# Fitting a minibinder to a BD-FAE-like protein

The starting design is a 76-residue minibinder that sets three strands and two helices against a BD-FAE-like domain-containing protein from Oscillatoriales. Nothing here is measured: structures and binding effects alike are computational predictions.

Target sequence: MLNNYLSKASYQAVFLGYNFLPIITWKVLSNPAAEIVAFFNNYRIHKQITYLTVNNYDLKLDIYQSLKNKPHPVVIFIHGGGWVDRPKEVELFFLLPYLKMGFSVVNVGYRLAAESLAPAAVTDCQSALRWTIKNAQKYNFNPEKIIISGYSAGGHLAMTTAMLPTSADEELKVAAVVNWYGITDVKDLLEGPNVQDYALEWMGNQSDRLEIAEDVSPINYVHSELPPIFTVHGDADLSVPYNHAVKFHEALNQANVPNQLLTISGGGHGGFSYSQNLKVYENIEAFFIKNDLWGD

Starting binder: MKKKSVYYILIFFRDAVFFIFIKNEKKAEAVLKLIKEFKKNGNDDVDDFIDELEKIKNLDKDDDDDDDFQFYRFRR

Folding the sequences together gives this model.
């Protein structure tokens, strides 16, 4: 009986609610996005919005819209998975603290390596930012308070979206970046002691892969006009070297960019303890308050 | 590549709510067992529950999948 409810082959699961003592009830969520929206009360979800069509392939985002009357801050959230894995629906955990803080959240899907190699995901996320700016009034977002955030490969994409130039006639601005252990030097993952299979797969057999890797590495785009950048990174991370965060924030300091690096001592590639995550959330809240991105 | 199951569990205590996200079937079964034990014993100690969740999270810590278990707590 229980195994039938736990053995689902998707991120949907069978509901196991009980009408027992009022102290503890639970359910396994079959539609976690809908349950998140219902839990936060005064939110609306807009699922599977097309923000870009490439060769008849539609790229999608979901909006968790706060129903405040006043234009309000929004977090554009970009999932990880080494640029090669995961739909946007798998890691909804990362949305919860932003929703609790009162932000609307835009949860972005982008092309994975199987659909298109580097740098396609970078340009897709730039298009998602462009779409969000264009549609800010429709969803009651404050276009001056767009935050971009992501974890792992999504942290990399959050940084490239905020930092890389676009066309000269177009200015895509974000108010802050919240980077969860993202890659800042893609070339470092293609050869030498830090080589990673997921980075090799993302680059594929492209003859110019090292040039592409340099062109999409945040470390190469640090300059004084960047928005404030917050990073959290475990110093025992075996997937994205901690030194990526250290060198990146050293460069931000030299460029006089407001920034904060929160190191999780002994932390790996995510999977932080509950108490460590509470510390991270408190530091993110303080970072937003300092940069006039919180609350009212 | 194997298709991975993802489990989302919402748990209501008197004064707290937990969202639990699990990409590991054995850990999901352990959480459900833990919930039933807390309910059976009338144990509503949220801090004890957090400690037990951390123990479950750390099962197979030497595995290369560090992000297979996450939870977030809200006050009610």
């Amino acid at each position: 009986m229980l195994n039938n409810y736990l053995s689902k082959a998707s991120y949907q699961a069978v509901f196991l609610g009980y009408n027992f003592l009022p102290i503890i009830t639970w359910k396994v969520l079959s539609n976690p996005a809908a349950e998140i929206v219902a839990f936060f009360n005064n939110y609306r979800i807009h699922k599977q919005i097309t923000y870009l069509t490439v060769n008849n392939y539609d790229l999608k985002l979901d909006i968790y819209q706060s129903l405040k009357n006043k234009p309000h801050p929004v977090v554009i959230f970009i999932h990880g998975g080494g640029w090669v894995d995961r739909p946007k629906e798998v890691e909804l955990f990362f949305l919860l603290p932003y929703l609790k803080m009162g932000f609307s959240v835009v949860n972005v899907g982008y092309r994975l390596a199987a659909e298109s190699l580097a740098p396609a995901a970078v340009t897709d996320c730039q298009s998602a930012l462009r779409w969000t700016i264009k549609n800010a009034q429709k969803y009651n977002f404050n276009p001056e308070k767009i935050i971009i955030s992501g974890y792992s490969a999504g942290g990399h994409l959050a940084m490239t979206t905020a930092m890389l130039p676009t066309s000269a006639d177009e200015e895509l601005k974000v108010a802050a970046v919240v980077n969860w252990y993202g890659i800042t030097d893609v070339k470092d993952l293609l050869e030498g002691p830090n080589v990673q299979d997921y980075a090799l797969e993302w680059m594929g057999n492209q003859s110019d892969r090292l040039e592409i890797a340099e062109d999409v590495s945040p470390i190469n785009y640090v300059h004084s006009e960047l928005p404030p950048i917050f990073t959290v990174h475990g110093d025992a991370d075996l997937s994205v070297p901690y030194n990526h965060a250290v060198k990146f924030h050293e460069a931000l300091n030299q460029a006089n960019v407001p920034n904060q690096l929160l190191t999780i001592s002994g932390g790996g590639h995510g999977g932080f303890s509950y108490s460590q995550n509470l510390k991270v959330y408190e530091n993110i809240e303080a970072f937003f308050i300092k940069n006039d991105l919180w609350g009212d | 590549m194997k298709k991975k199951s993802v489990y989302y569990i919402l748990i209501f205590f008197r004064d707290a709510v937990f969202f639990i996200f699990i990409k590991n079937e054995k850990k999901a079964e352990a959480v459900l067992k833990l919930i039933k034990e807390f309910k059976k014993n009338g144990n509503d100690d949220v801090d004890d529950f957090i400690d037990e969740l951390e123990k479950i999270k750390n099962l197979d810590k030497d595995d290369d999948d560090d992000d297979d278990f996450q939870f977030y707590r809200f006050r009610r």

The binder's first strand pairs, backbone to backbone, with target T25, K27 and L29. Its other strands cover a hydrophobic patch including target F39, F93 and L96, while one helix rests on target W26 and the other on target Y274. Every mutation is made in the binder, and each mutant is built on and compared with the incumbent, the best design so far.

## The paired strand and its neighbors

What does I11Y/F21Y do? The modelled interaction gets weaker. Binder I11 lies against target W26, whereas Y11 only grazes target N19. Binder Y21 gains a hydrogen bond to target E91 but leaves L92 and L96. The pose shifts and the backbone bonds to target K27 and L29 disappear, which may outweigh the new bond.

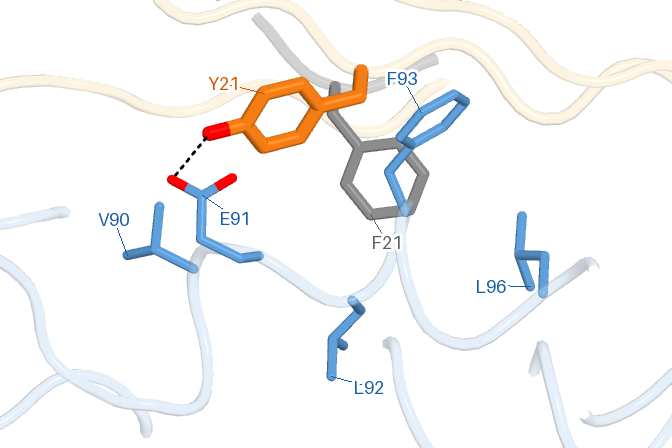
F21Y near target E91, L92, F93 and L96, with the old side chain gray, the new one orange and target residues blue. These views use one predicted model apiece and draw its polar contacts as dashes; some don't hold up in repeat predictions, and the text doesn't count them.

How about L10H/Y72L? This mutant scores far below the incumbent. Binder L10 ordinarily touches target K27 and L29, and binder Y72 spans target F93, L96, P97, K100 and Y281. One site becomes more polar and the other smaller, but the mutant cannot be placed reliably, so the cause stays open.

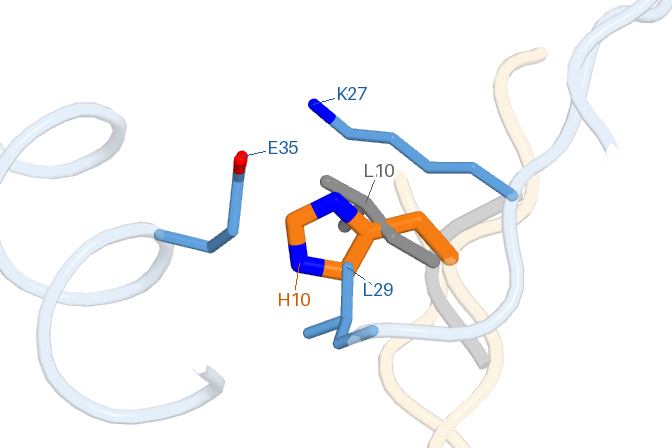
L10H, laid onto the earlier pose, beside target K27, L29 and E35.

Where does S5N/I11Y/K39E lead? It is a much poorer predicted binder, with an uncertain position on the target. In the incumbent, S5 skims target K8 and S10, I11 meets target W26, and K39 hydrogen-bonds to the backbone of target I24. Glutamate cannot donate that bond as lysine does, which is one possible contribution.

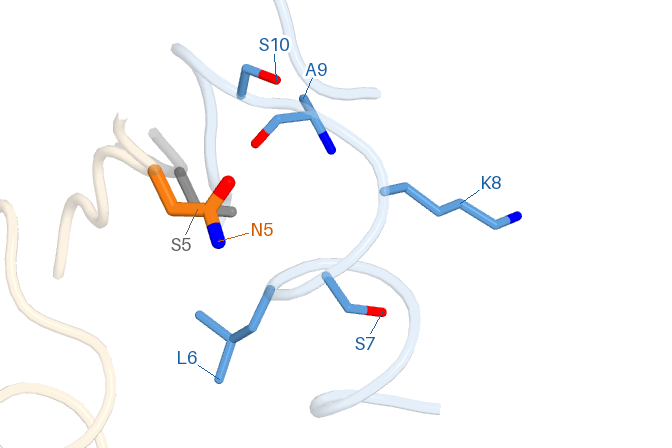
S5N beside target residues L6 through S10.

What if K39E comes as L10F/K39E? Again the modelled interaction is far weaker, and no dependable pose emerges. Besides the charge reversal, a bulky ring replaces the leucine beside target K27 and L29. Crowding of the paired strand is plausible, though neither mutation is tested alone.

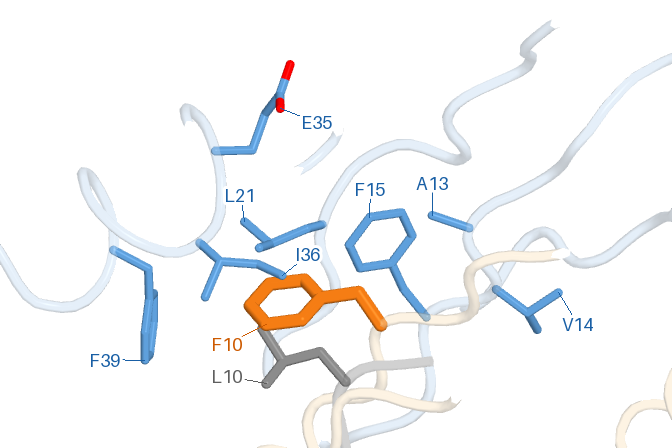
L10F with target F15, L21, I36 and F39 among the residues drawn.

What happens with I35F/E54L, one mutation in each helix? It is expected to be a much weaker binder. Binder I35 sits against target W26, where phenylalanine needs more room. Binder E54 hydrogen-bonds to the backbone of target Y274, which a leucine side chain cannot do. Without a trustworthy pose, both explanations remain conjecture.

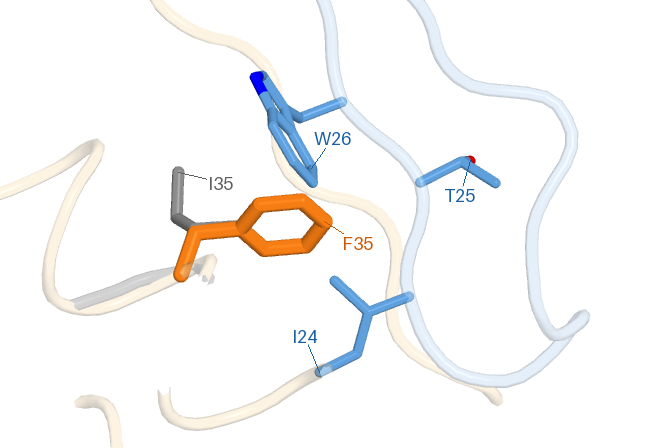
I35F, superimposed on the earlier pose, near target I24, T25 and W26.

## The sheet over the target's F93 helix

How does F18V/Q70M fare? It is predicted to be roughly neutral, so the starting design remains the incumbent. Binder position 18 has no persistent target contact either way. Binder M70 keeps target F93 and trades glutamine's hydrogen bond to target N277 for nonpolar contact with F94, while binder F21 loses target L92 and L96. Gains and losses may cancel.

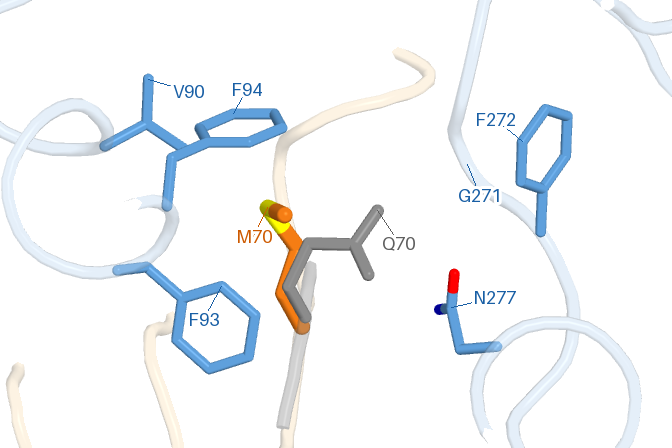
Q70M among target F93, F94 and N277.

And K3W/Y72V? It scores far below the incumbent and has no reliable placement. Binder K3 has no lasting target contact to lose, which casts suspicion on position 72. A short, branched valine may fail to bridge target F93 and Y281, although the tryptophan cannot be cleared.

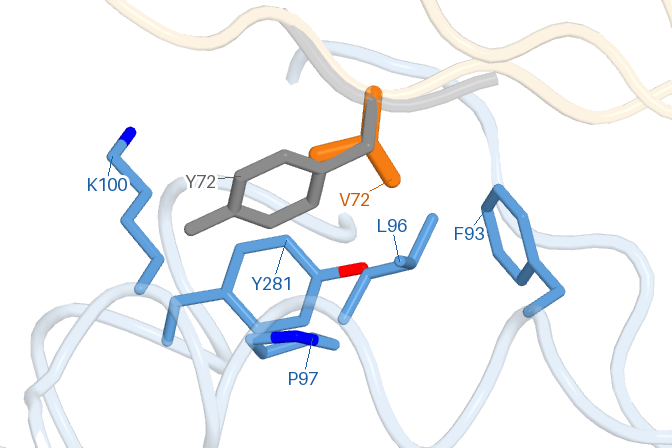
Y72V facing target F93, L96, P97, K100 and Y281.

What comes of combining F21Y/Y72L? This is a better predicted binder, and it becomes the incumbent. Binder Y21 gives up target L92 and L96, keeps F93, and hydrogen-bonds to E91, a natural partner for a hydroxyl. Binder L72 covers less than tyrosine but retains target F93 and Y281. Elsewhere, binder Y8 rearranges its hydrogen bonds, D66 bonds to the backbone of target H269, and D67 loses its salt bridge to target R86. Both mutations appear in earlier losing pairs, so a combination's result need not describe its members.

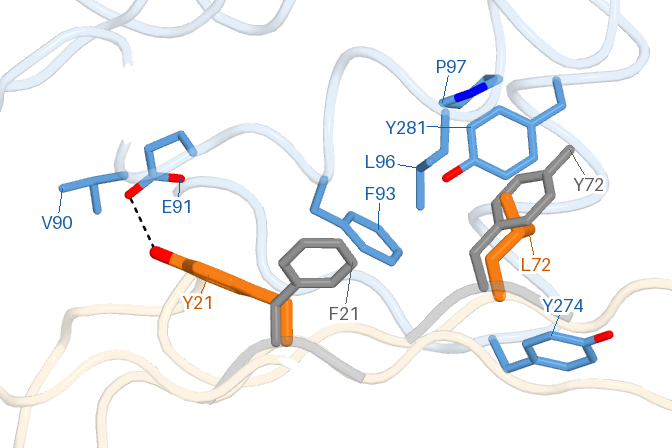
Y72L and F21Y with target E91, F93, L96 and Y281.

## The loops and the second strand

With those two carried forward, what does V6L/K23Y/F38L do? It is predicted to be strongly deleterious. Binder V6 and F38 only brush the target, but K23 forms a salt bridge with target E91 while lying near the like-charged R86. Tyrosine removes attraction and repulsion together, and the mutant's pose is too uncertain to show what matters.

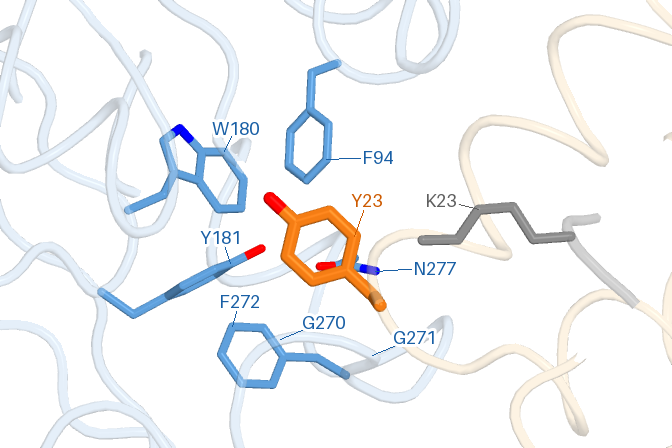
K23Y, laid onto the earlier pose, with target F94, W180, Y181 and F272.

What should we expect from F19I/L32N? The modelled interaction gets weaker. The smaller binder I19 keeps target F39 and L96 but loses I36. Binder position 32 leaves target W26 for target L6, and binder D66 loses its bond to target H269. Polar asparagine may suit the tryptophan surface less well than leucine.

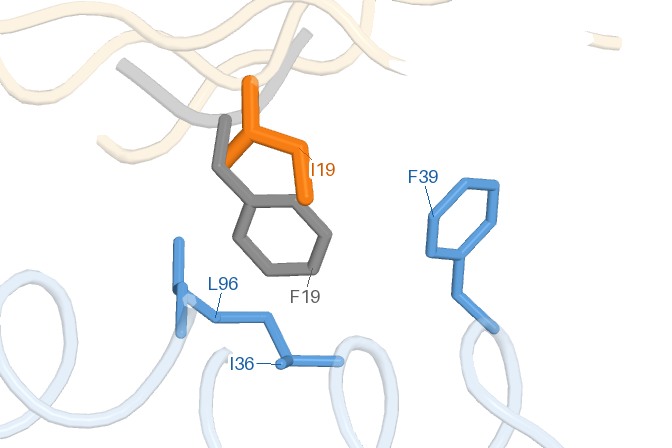
F19I against target I36, F39 and L96.

How does R14K/A16S/Q70M compare? It is a far poorer predicted binder, with no well-defined pose. Binder R14 hydrogen-bonds to the backbone of target F20, A16 has no steady partner, and Q70 touches target F93. The shorter lysine might miss arginine's bond, but the contacts do not establish the cause.

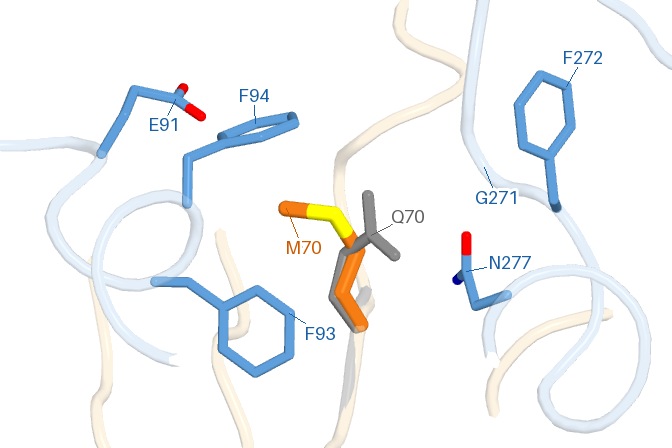
Q70M, overlaid on the earlier pose, near target F93, F94 and N277.

What about F12M/D67F? It scores far below the incumbent, and its placement is unresolved. Binder F12 pairs with target T25 through the backbone, which methionine could also do, though perhaps with less support for the strand. Binder D67 hydrogen-bonds to the backbone of target G271, and phenylalanine's ring offers no polar replacement.

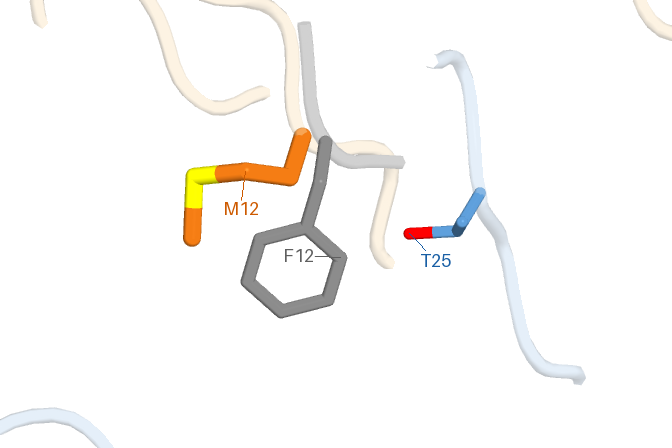
F12M, laid onto the earlier pose, beside target T25.

Where does F19I/D66P/D67Y land? It is expected to be a stronger binder, and all three mutations are carried forward. Binder Y67 trades aspartate's bond to target G271 for contact with target F94, Y151, Y181 and G270, hydrogen-bonding to Y181 and the backbone of H269. Binder P66 gives up its predecessor's bond to target H269, and binder I19 this time retains target I36, F39 and L96. A hydroxyl-tipped ring in an aromatic pocket is the likeliest source of the gain, although no mutant isolates it.

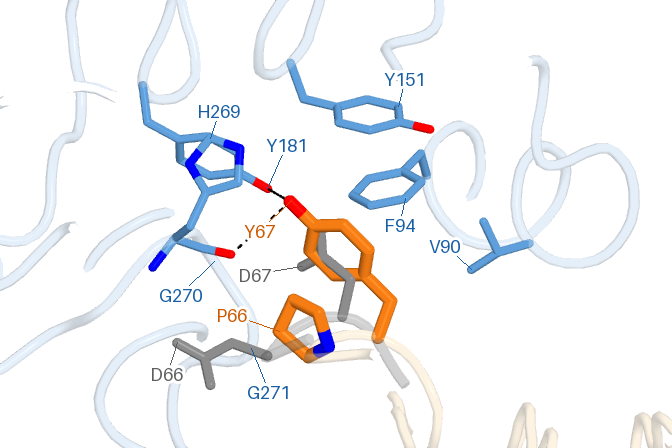
D67Y and D66P with target F94, Y151, Y181, H269 and G270.

## The sheet's rim and the flanking helices

What follows from I9E/F74S? The pair is predicted to be highly deleterious, leaving no credible pose. Binder I9 makes only glancing contact with target K27 and V28, whereas binder F74 nestles against target F39, F40 and K100. Serine probably leaves that patch uncovered, and a charge at position 9 could also disturb the binder's fold.

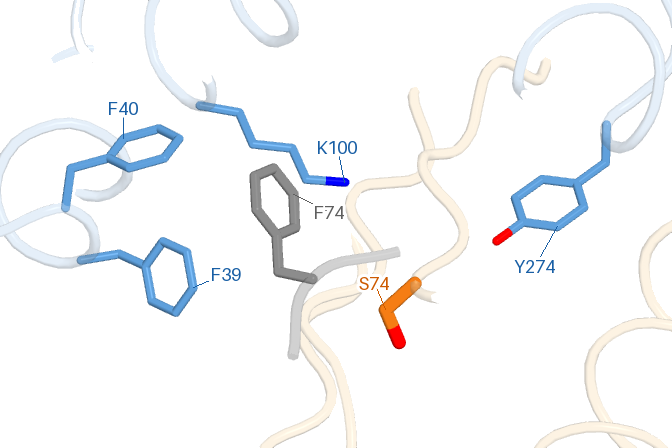
F74S, superimposed on the earlier pose, near target F39, F40 and K100.

How does K39Y/E54D turn out? The modelled interaction gets much weaker. Binder position 39 moves from target W26 to F15 and I24. Binder D54 keeps its charge but loses target S273 and the backbone bond to Y274, which suggests that glutamate's extra reach matters.

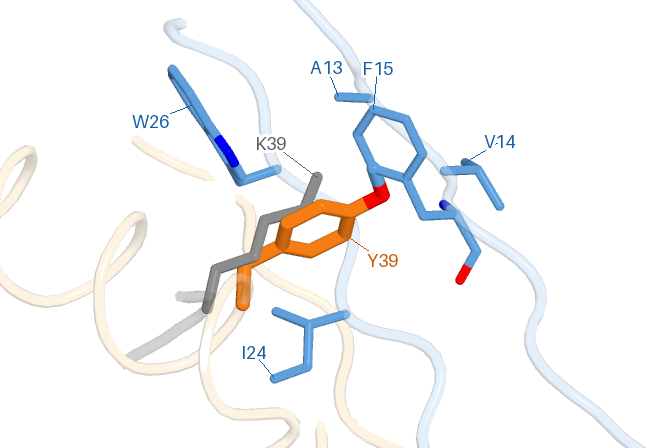
K39Y among target F15, I24 and W26.

And what of F13Y/E54Y? It is a much poorer predicted binder. Binder Y13 keeps target I24 and adds I23, but binder Y54 holds only target S273, losing the bond to Y274. Binder Y8, I11 and I19 also lose target I36, W26 and F39 respectively, so the disturbance seems to spread across the sheet.

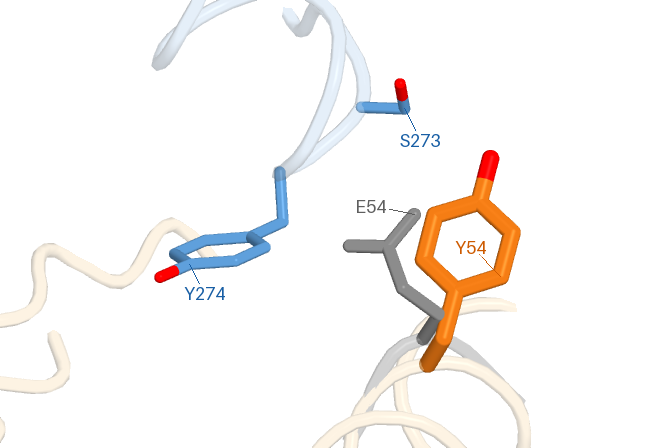
E54Y beside target S273 and Y274.

## The whole interface

The best design carries F19I/F21Y/D66P/D67Y/Y72L. It is expected to be a far stronger binder than the start, and its interface is predicted with confidence.

Final binder: MKKKSVYYILIFFRDAVFIIYIKNEKKAEAVLKLIKEFKKNGNDDVDDFIDELEKIKNLDKDDDDPYDFQFLRFRR

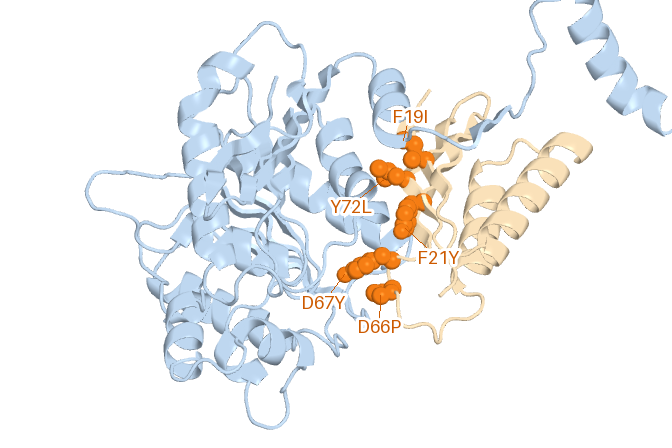
The final complex, with the target pale blue, the binder pale orange and side chains that differ from the start as orange spheres.

What, then, does this target want? The predictions favor a strand pairing with target T25, K27 and L29 through binder F12, L10 and Y8, with binder I11 and I35 against target W26. They favor hydrophobic cover from binder I19, L72 and F74 across target F39, F93 and L96. They also favor tyrosine at binder position 21, which ends up against target E89, V90 and F93 without its E91 bond, and at position 67, where ring and hydroxyl both find partners.

Binder E54 appears to need its length and polarity to reach the backbone of target Y274. Because mutations always come in groups here, the cautions are inferences: the predictions disfavor small residues at binder positions 72 and 74, rings at 10, 11 and 35, and replacing K39 or E54.